How does a small protein hold on to a surface where greasy side chains lie among charges and polar loops? That is the problem posed by our target, a CdiI C-terminal domain-containing protein from Glycomyces. Covering a nonpolar group here can also mean taking water away from a polar neighbour, which then needs a new partner.

Here is the target sequence, which may be one domain of the protein: MLTITASTLDAAANGYFTGCLRFPDGEVEYFRSSLGHWSVERYAASWRAQFAALRRGASVAVLFTGVEDPRSANFVTGWVVYRPGDGFLYLQERLFLDSQLPVGWELRDLGRTVGERTTVTEDGHAVAEWRVRLADIDPQRTVVVTGGVI

And here is our starting minibinder, 65 residues long: SKRYFKLSESELGFNPDELLEKILKKGEIFGREFAESELEIVERFVEEEIYEKLKKKLDEYFESQ

Every structure and every effect on binding that follows is computed, and none is measured. The starting binder meets the target with an N-terminal loop and two helices. Each design is made from the best so far, which I call the incumbent.

We begin with K2M+Y4M+I41Y+R44Y, which scores far below the starting design. Before the edits, the binder's second helix rests Ile41 on target Phe75 and pairs Arg44 with target Glu93, while loop residues 2 and 4 only graze the surface. Tyrosine cannot replace that salt bridge, which may matter, but the variant cannot be placed reliably, so we have no new contacts to inspect.

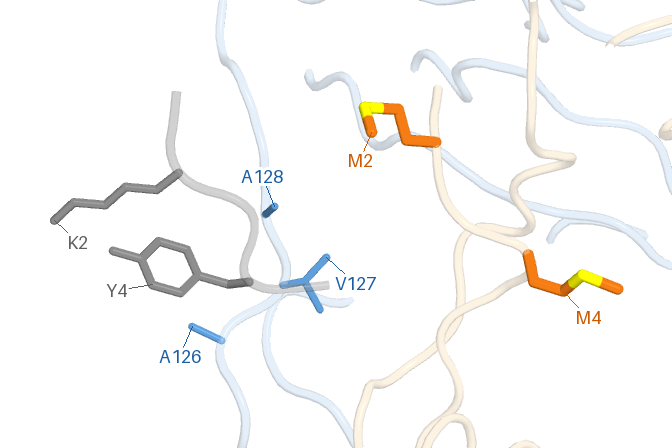
Y4M and K2M are overlaid on the earlier pose near target Ala126, Val127 and Ala128, with old side chains gray, new ones orange and target residues blue. Each close-up shows one of several predicted models, with close polar atoms joined by dashes; some don't hold up in repeat predictions, and the text doesn't count them.

K6R+E11Q+F14I+E38Q is predicted to bind better. Loop position 6 has no lasting partner as lysine, but as arginine it forms a salt bridge with target Asp123 and a hydrogen bond with His125, plausibly helped by its broad guanidinium group. Binder Gln11 loosens its contact with target Thr121, while Ile14 and Gln38 preserve contacts with target Leu97 and Asn74. No edit can be credited alone, and all four enter the new incumbent.

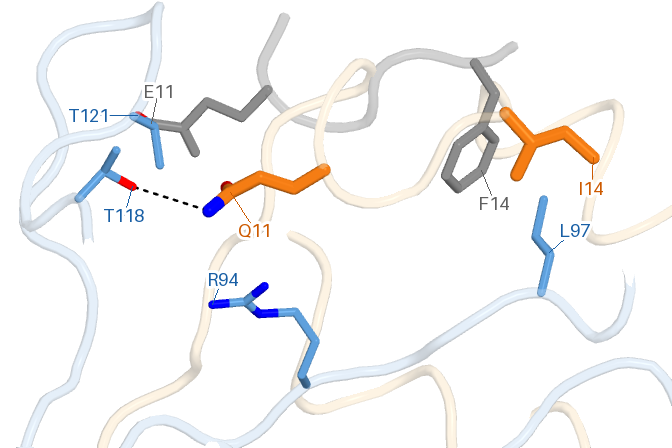
E11Q and F14I appear with target Arg94, Leu97, Thr118 and Thr121.

With K2H+F5N+R6N+I41W, the prediction is for worse binding. Binder Asn6 gives up arginine's bonds to target Asp123 and His125. Asn5 finds hydrogen bonds to the target backbone but loses phenylalanine's packing against target Glu93 and Trp130. Those loop losses may outweigh the extra reach of binder Trp41 to target Thr77. Position 2 stays out of contact.

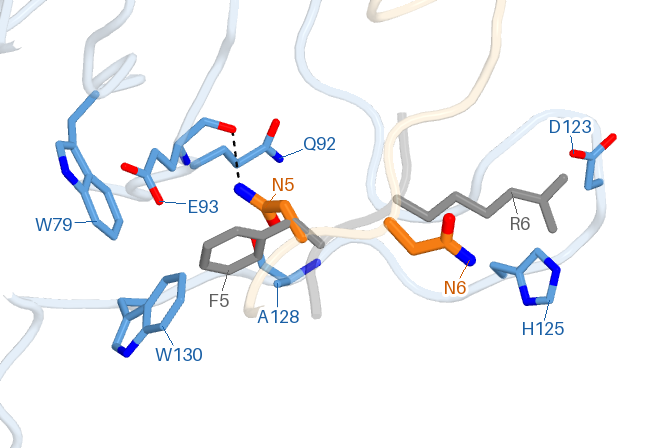
F5N and R6N are shown among target Glu93, Asp123, His125, Ala128 and Trp130.

Next comes K2I+L12N, which scores below the incumbent. Binder position 2 still has no partner, but loop residue 12 moves its backbone hydrogen bond from target Gln100 to Glu122. The binder shifts, and its Arg6 loses the salt bridge to target Asp123. Perhaps a polar residue at 12 draws the loop into a less favorable arrangement.

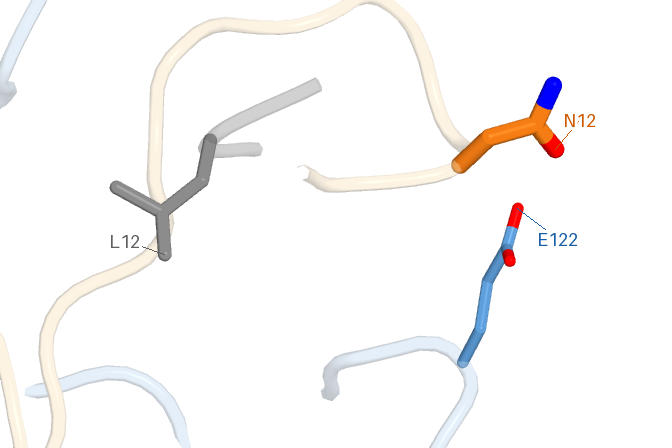
L12N is shown beside target Glu122.

F5V+S10K+F34V is predicted to stabilize the complex, and it becomes the incumbent. In the binder's loop, the smaller Val5 settles against target His125, where phenylalanine lay against Glu93, Ala128 and Trp130. Lys10 and second-helix Val34 let go of target Glu122 and Ser72, respectively. Why might shedding contacts help? Possibly because the binder repositions, bringing its Tyr4 onto target Ala128 and its Lys22 and Lys26 into bonds with target Asn74 and Glu68.

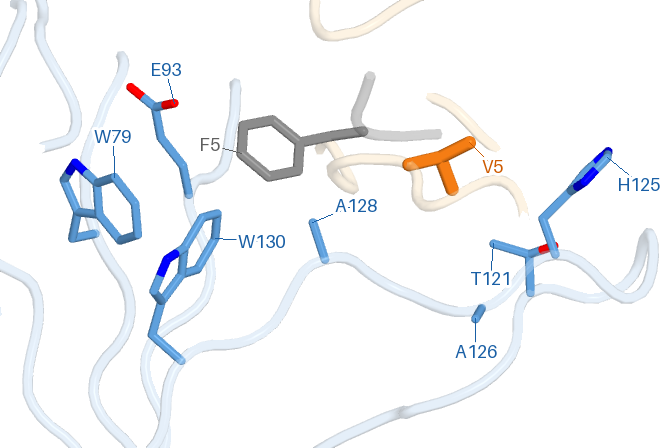
F5V appears with target Glu93, His125, Ala126, Ala128 and Trp130.

Now take Y4V+K10V+K26Q+R44Y, predicted to be severely damaging. The edits remove the loop ring lying on target Ala128, along with the helical positive charges paired with target Glu68 and Glu93. No trustworthy pose emerges, just as with the earlier design containing R44Y. That makes binder Arg44 look important, although both designs also alter Tyr4.

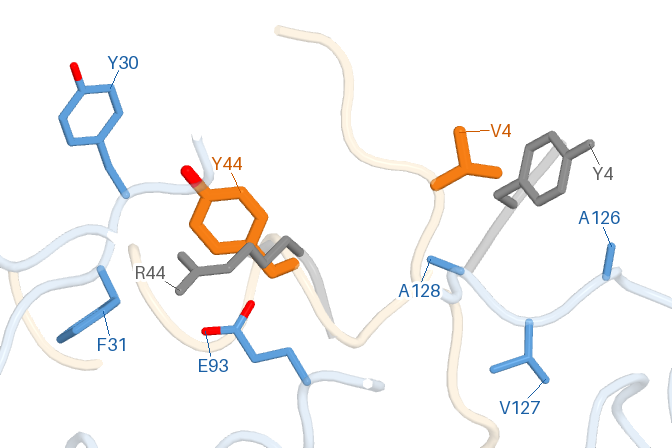
Y4V and R44Y are overlaid on the earlier pose near target Tyr30, Glu93, Ala126 and Ala128.

R6F+L7F+I23V+S37A is predicted to bind worse. Binder Phe7 lies against target Arg94 as leucine does, and Ala37 keeps serine's contact with target Tyr16. Loop residue Phe6 and first-helix Val23 merely brush the target. So little changes that the contacts do not explain the drop.

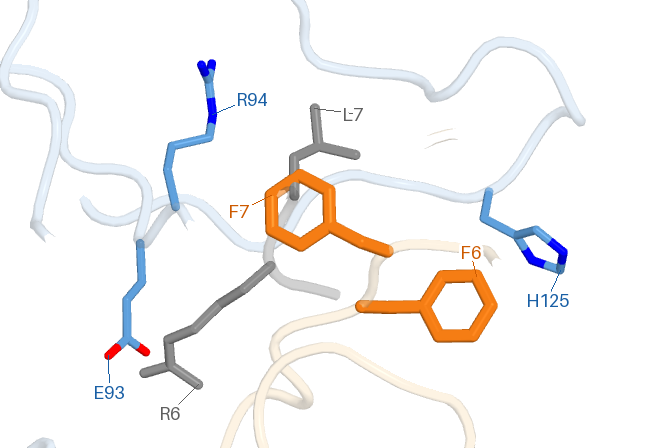
L7F and R6F are shown with target Glu93, Arg94 and His125.

The design Y4M+L7F+S8G+I41L scores below the incumbent. Binder residue 4 slides from target Ala128 to Ala126, and residue 41 from target Phe75 to Thr77, while residue 8 remains unengaged. Binder Phe7 actually gains packing on target Val127 and a backbone hydrogen bond with Leu95. The displaced side chains, or the flexibility glycine adds to a loop, may cost more than that gain is worth.

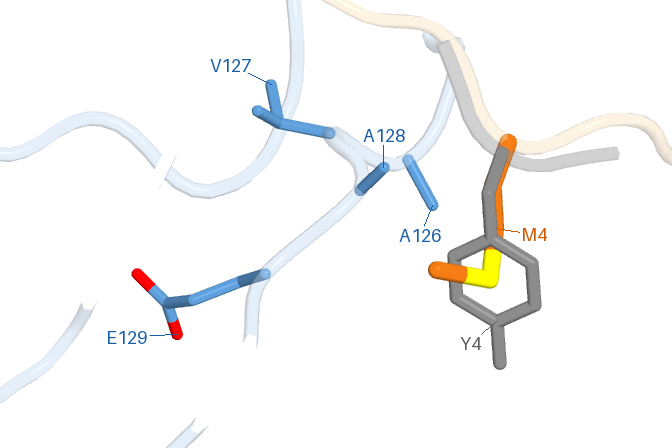
Y4M appears alongside target Ala126 through Glu129.

L7M+I29E is predicted to be advantageous, and both edits are carried forward. Where the loop's leucine rests on target Arg94, methionine also reaches Leu95, as a longer, flexible nonpolar chain well might. Binder position 29, in the first helix, has no persistent target contact before or after, though it could act indirectly. As the pose shifts, binder Arg3 and Ser8 settle against target His125 and Thr121, and binder Lys26 trades its bonds to target Glu68 and Ser72 for one to the Arg71 backbone.

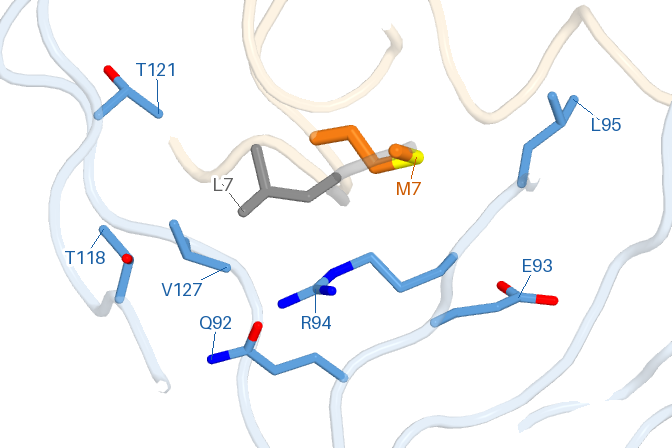
L7M is shown among target Glu93, Arg94, Leu95, Thr121 and Val127.

For V5T+K26Q+F45L, the predicted result is a strongly destabilized complex. The incumbent's Val5 pairs its backbone with target Ala126 and Ala128, and threonine, similar in shape but polar, loses that pairing. Binder Gln26 bonds to the backbone of target Ser72 instead of Arg71. In the second helix, Phe45 spans target Thr77, Glu93, Arg94 and Leu95, whereas leucine covers just Glu93 and Leu95. Any of these changes could contribute.

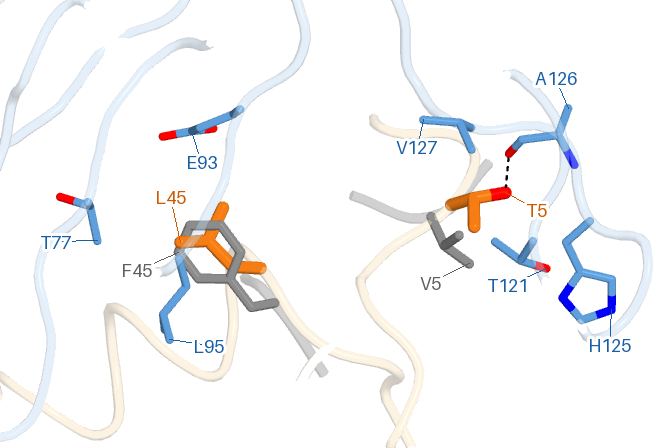
V5T and F45L appear with target Thr77, Glu93, Leu95, His125, Ala126 and Val127.

G13V+I23F scores far below the incumbent. Binder Val13 loses glycine's faint contact with target Leu97 and Gln100, and Phe23, for all its bulk, still only skims target Asn74 and Phe75. The binder moves and its loop contacts rearrange. Valine may restrict a bend that glycine allows, or phenylalanine may crowd the helices, but the contacts do not settle it.

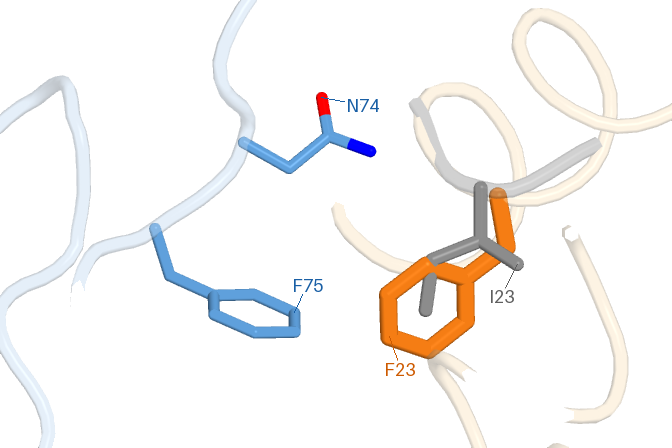
I23F is shown next to target Asn74 and Phe75.

Consider K22V+Q38E+F45V, which is predicted to bind much worse. Binder Val22 retains the backbone hydrogen bond to target Asn74. Glu38 also holds that asparagine but loses the bond to the target's Ser72 backbone, consistent with a carboxylate lacking glutamine's hydrogen bond donor. Binder Val45 reaches only target Leu95, abandoning most of the patch the ring covers. Both second-helix losses are plausible causes.

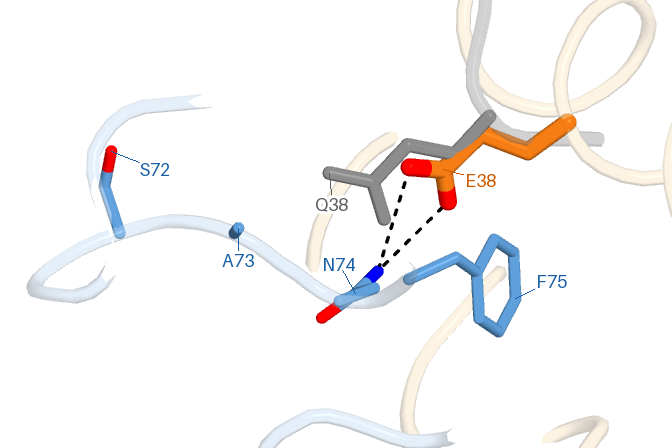
Q38E appears with target Ser72, Ala73, Asn74 and Phe75.

Y4P+M7E+S8K+K25A is predicted to be highly damaging. Along the binder's loop, Pro4 loses target Ala126, Glu7 leaves target Arg94 and Leu95 for Val127, and Lys8 gives up serine's contacts with target Thr121 and Glu122. Binder position 25 stays off the interface. Notice that neither new charge forms a salt bridge, although each replaces a residue touching an opposite charge. Fit seems to matter more here than charge matching.

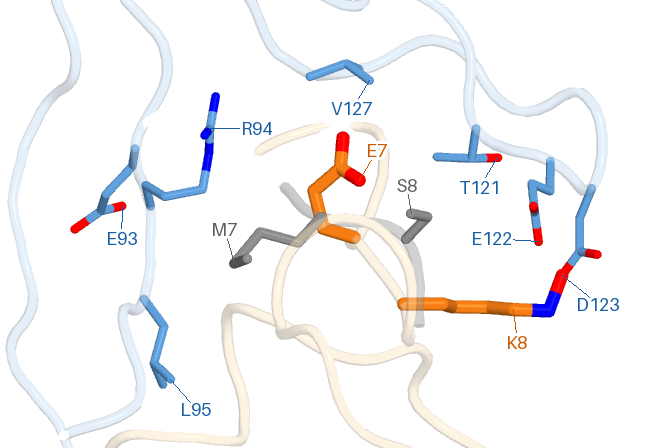
M7E and S8K are shown with target Arg94, Leu95, Thr121, Glu122 and Val127.

With K10H+F45D, the design scores far below the incumbent. The loop's new His10 picks up packing against target Thr121. Binder Asp45, however, loses the ring's broad contact and puts a negative charge close to target Glu93. Lost packing combined with repulsion is the likeliest explanation, although the loop also rearranges.

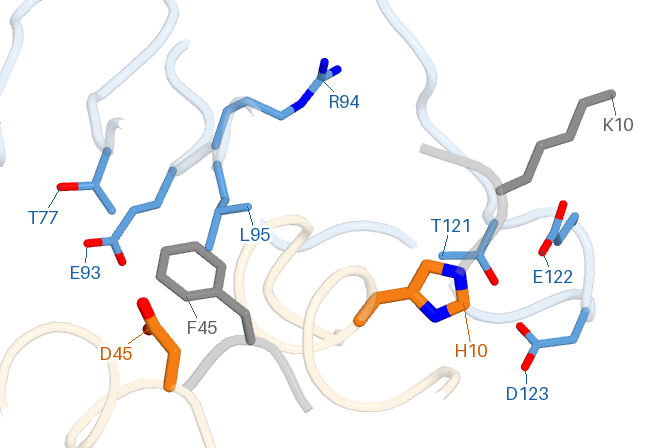
F45D and K10H appear with target Thr77, Glu93, Arg94, Leu95 and Thr121.

L12I+L19H+F30Y is predicted to destabilize the complex. Binder Ile12 stays against target Leu95 but loses the backbone hydrogen bond to Gln100. In the first helix, His19 makes firmer contact with target Phe75, while Tyr30 gives up phenylalanine's place on target Arg71 and Ser72. Even a moved branch or an added hydroxyl may be enough to disturb the fit.

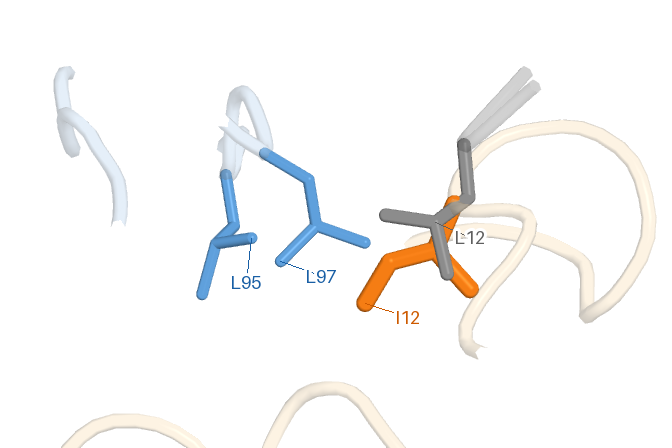
L12I is shown beside target Leu95 and Leu97.

V5F+Q38E restores two starting residues and is predicted to bind far worse. Binder Phe5 lies against target Thr121, without valine's backbone pairing to Ala126 and Ala128. Binder Glu38 again loses the bond to target Ser72, and now sits near the like charge of target Glu68. This suggests a preference for a compact residue at 5 and a neutral amide at 38, without separating their effects.

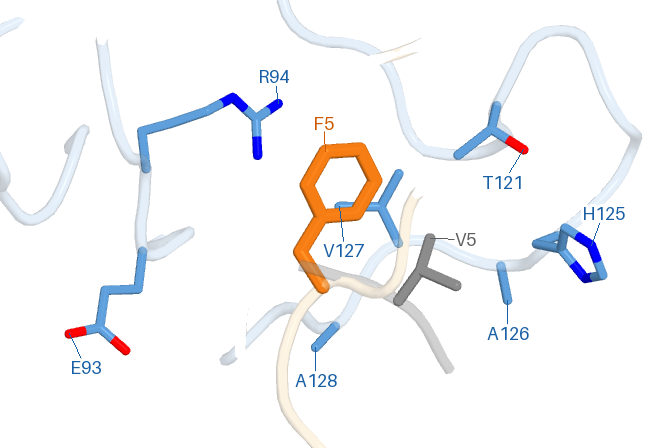
V5F appears with target Thr121 and His125 through Ala128.

G13R+L19E+I23D is predicted to destabilize the complex greatly. Three binder residues at the fringe of the interface become charged. Arg13 pairs with target Asp123, Glu19 grazes target Ser99, and Asp23 meets target Asn74. But the pose shifts, carrying binder Tyr4 from target Ala126 and Ala128 over to Leu95 and Leu97. Acids in place of nonpolar first-helix residues may upset the binder's own packing.

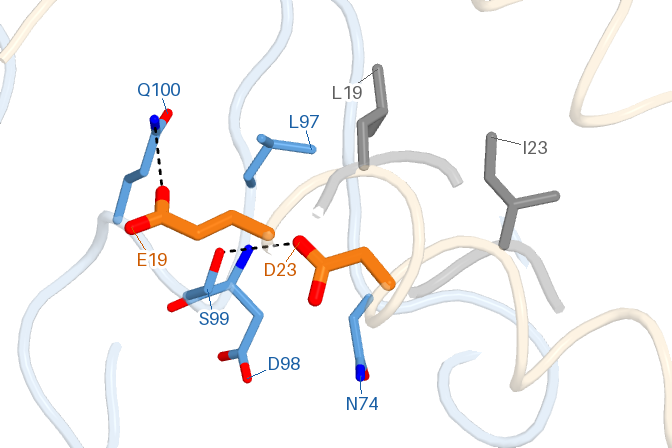
I23D and L19E are shown with target Asn74 and Leu97 through Gln100.

The best design is therefore the incumbent built from K6R+E11Q+F14I+E38Q, then F5V+S10K+F34V, then L7M+I29E. It scores far above the start, and its interface is predicted with confidence.

Here is its sequence: SKRYVRMSEKQLGINPDELLEKILKKGEEFGREVAESQLEIVERFVEEEIYEKLKKKLDEYFESQ

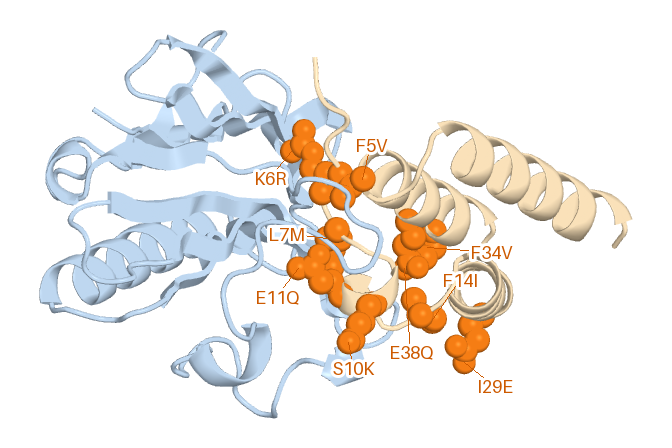
The whole final complex shows the target in pale blue and the binder in pale orange, with side chains that differ from the start as orange spheres.

So what does this target want? Because the edits come in groups, each preference is an inference. In the binder's loop, the predictions favor a compact nonpolar Val5, its backbone paired with target Ala126 and Ala128, beside an aromatic Tyr4. They favor flexible Met7 against target Arg94 and Leu95, small polar Ser8 at target Glu122, and aliphatic Leu12 and Ile14 over target Leu95 and Leu97. Binder Arg6 supplies a positive charge, in the end paired with target Glu29 and Glu93.

On the helices, they favor a broad aromatic Phe45 across the target's strands, Arg44 paired with target Glu93, and nonpolar Ile41 and Val42 on target Phe75. Neutral Gln38, long Lys26 and aromatic Phe30 hold the target loop from Arg71 to Asn74. The predictions argue against acids at binder positions 38 and 45, a smaller side chain at 45, tyrosine at 44, bulk or polarity at 5, and charges in place of snug packing, even when an opposite charge lies nearby.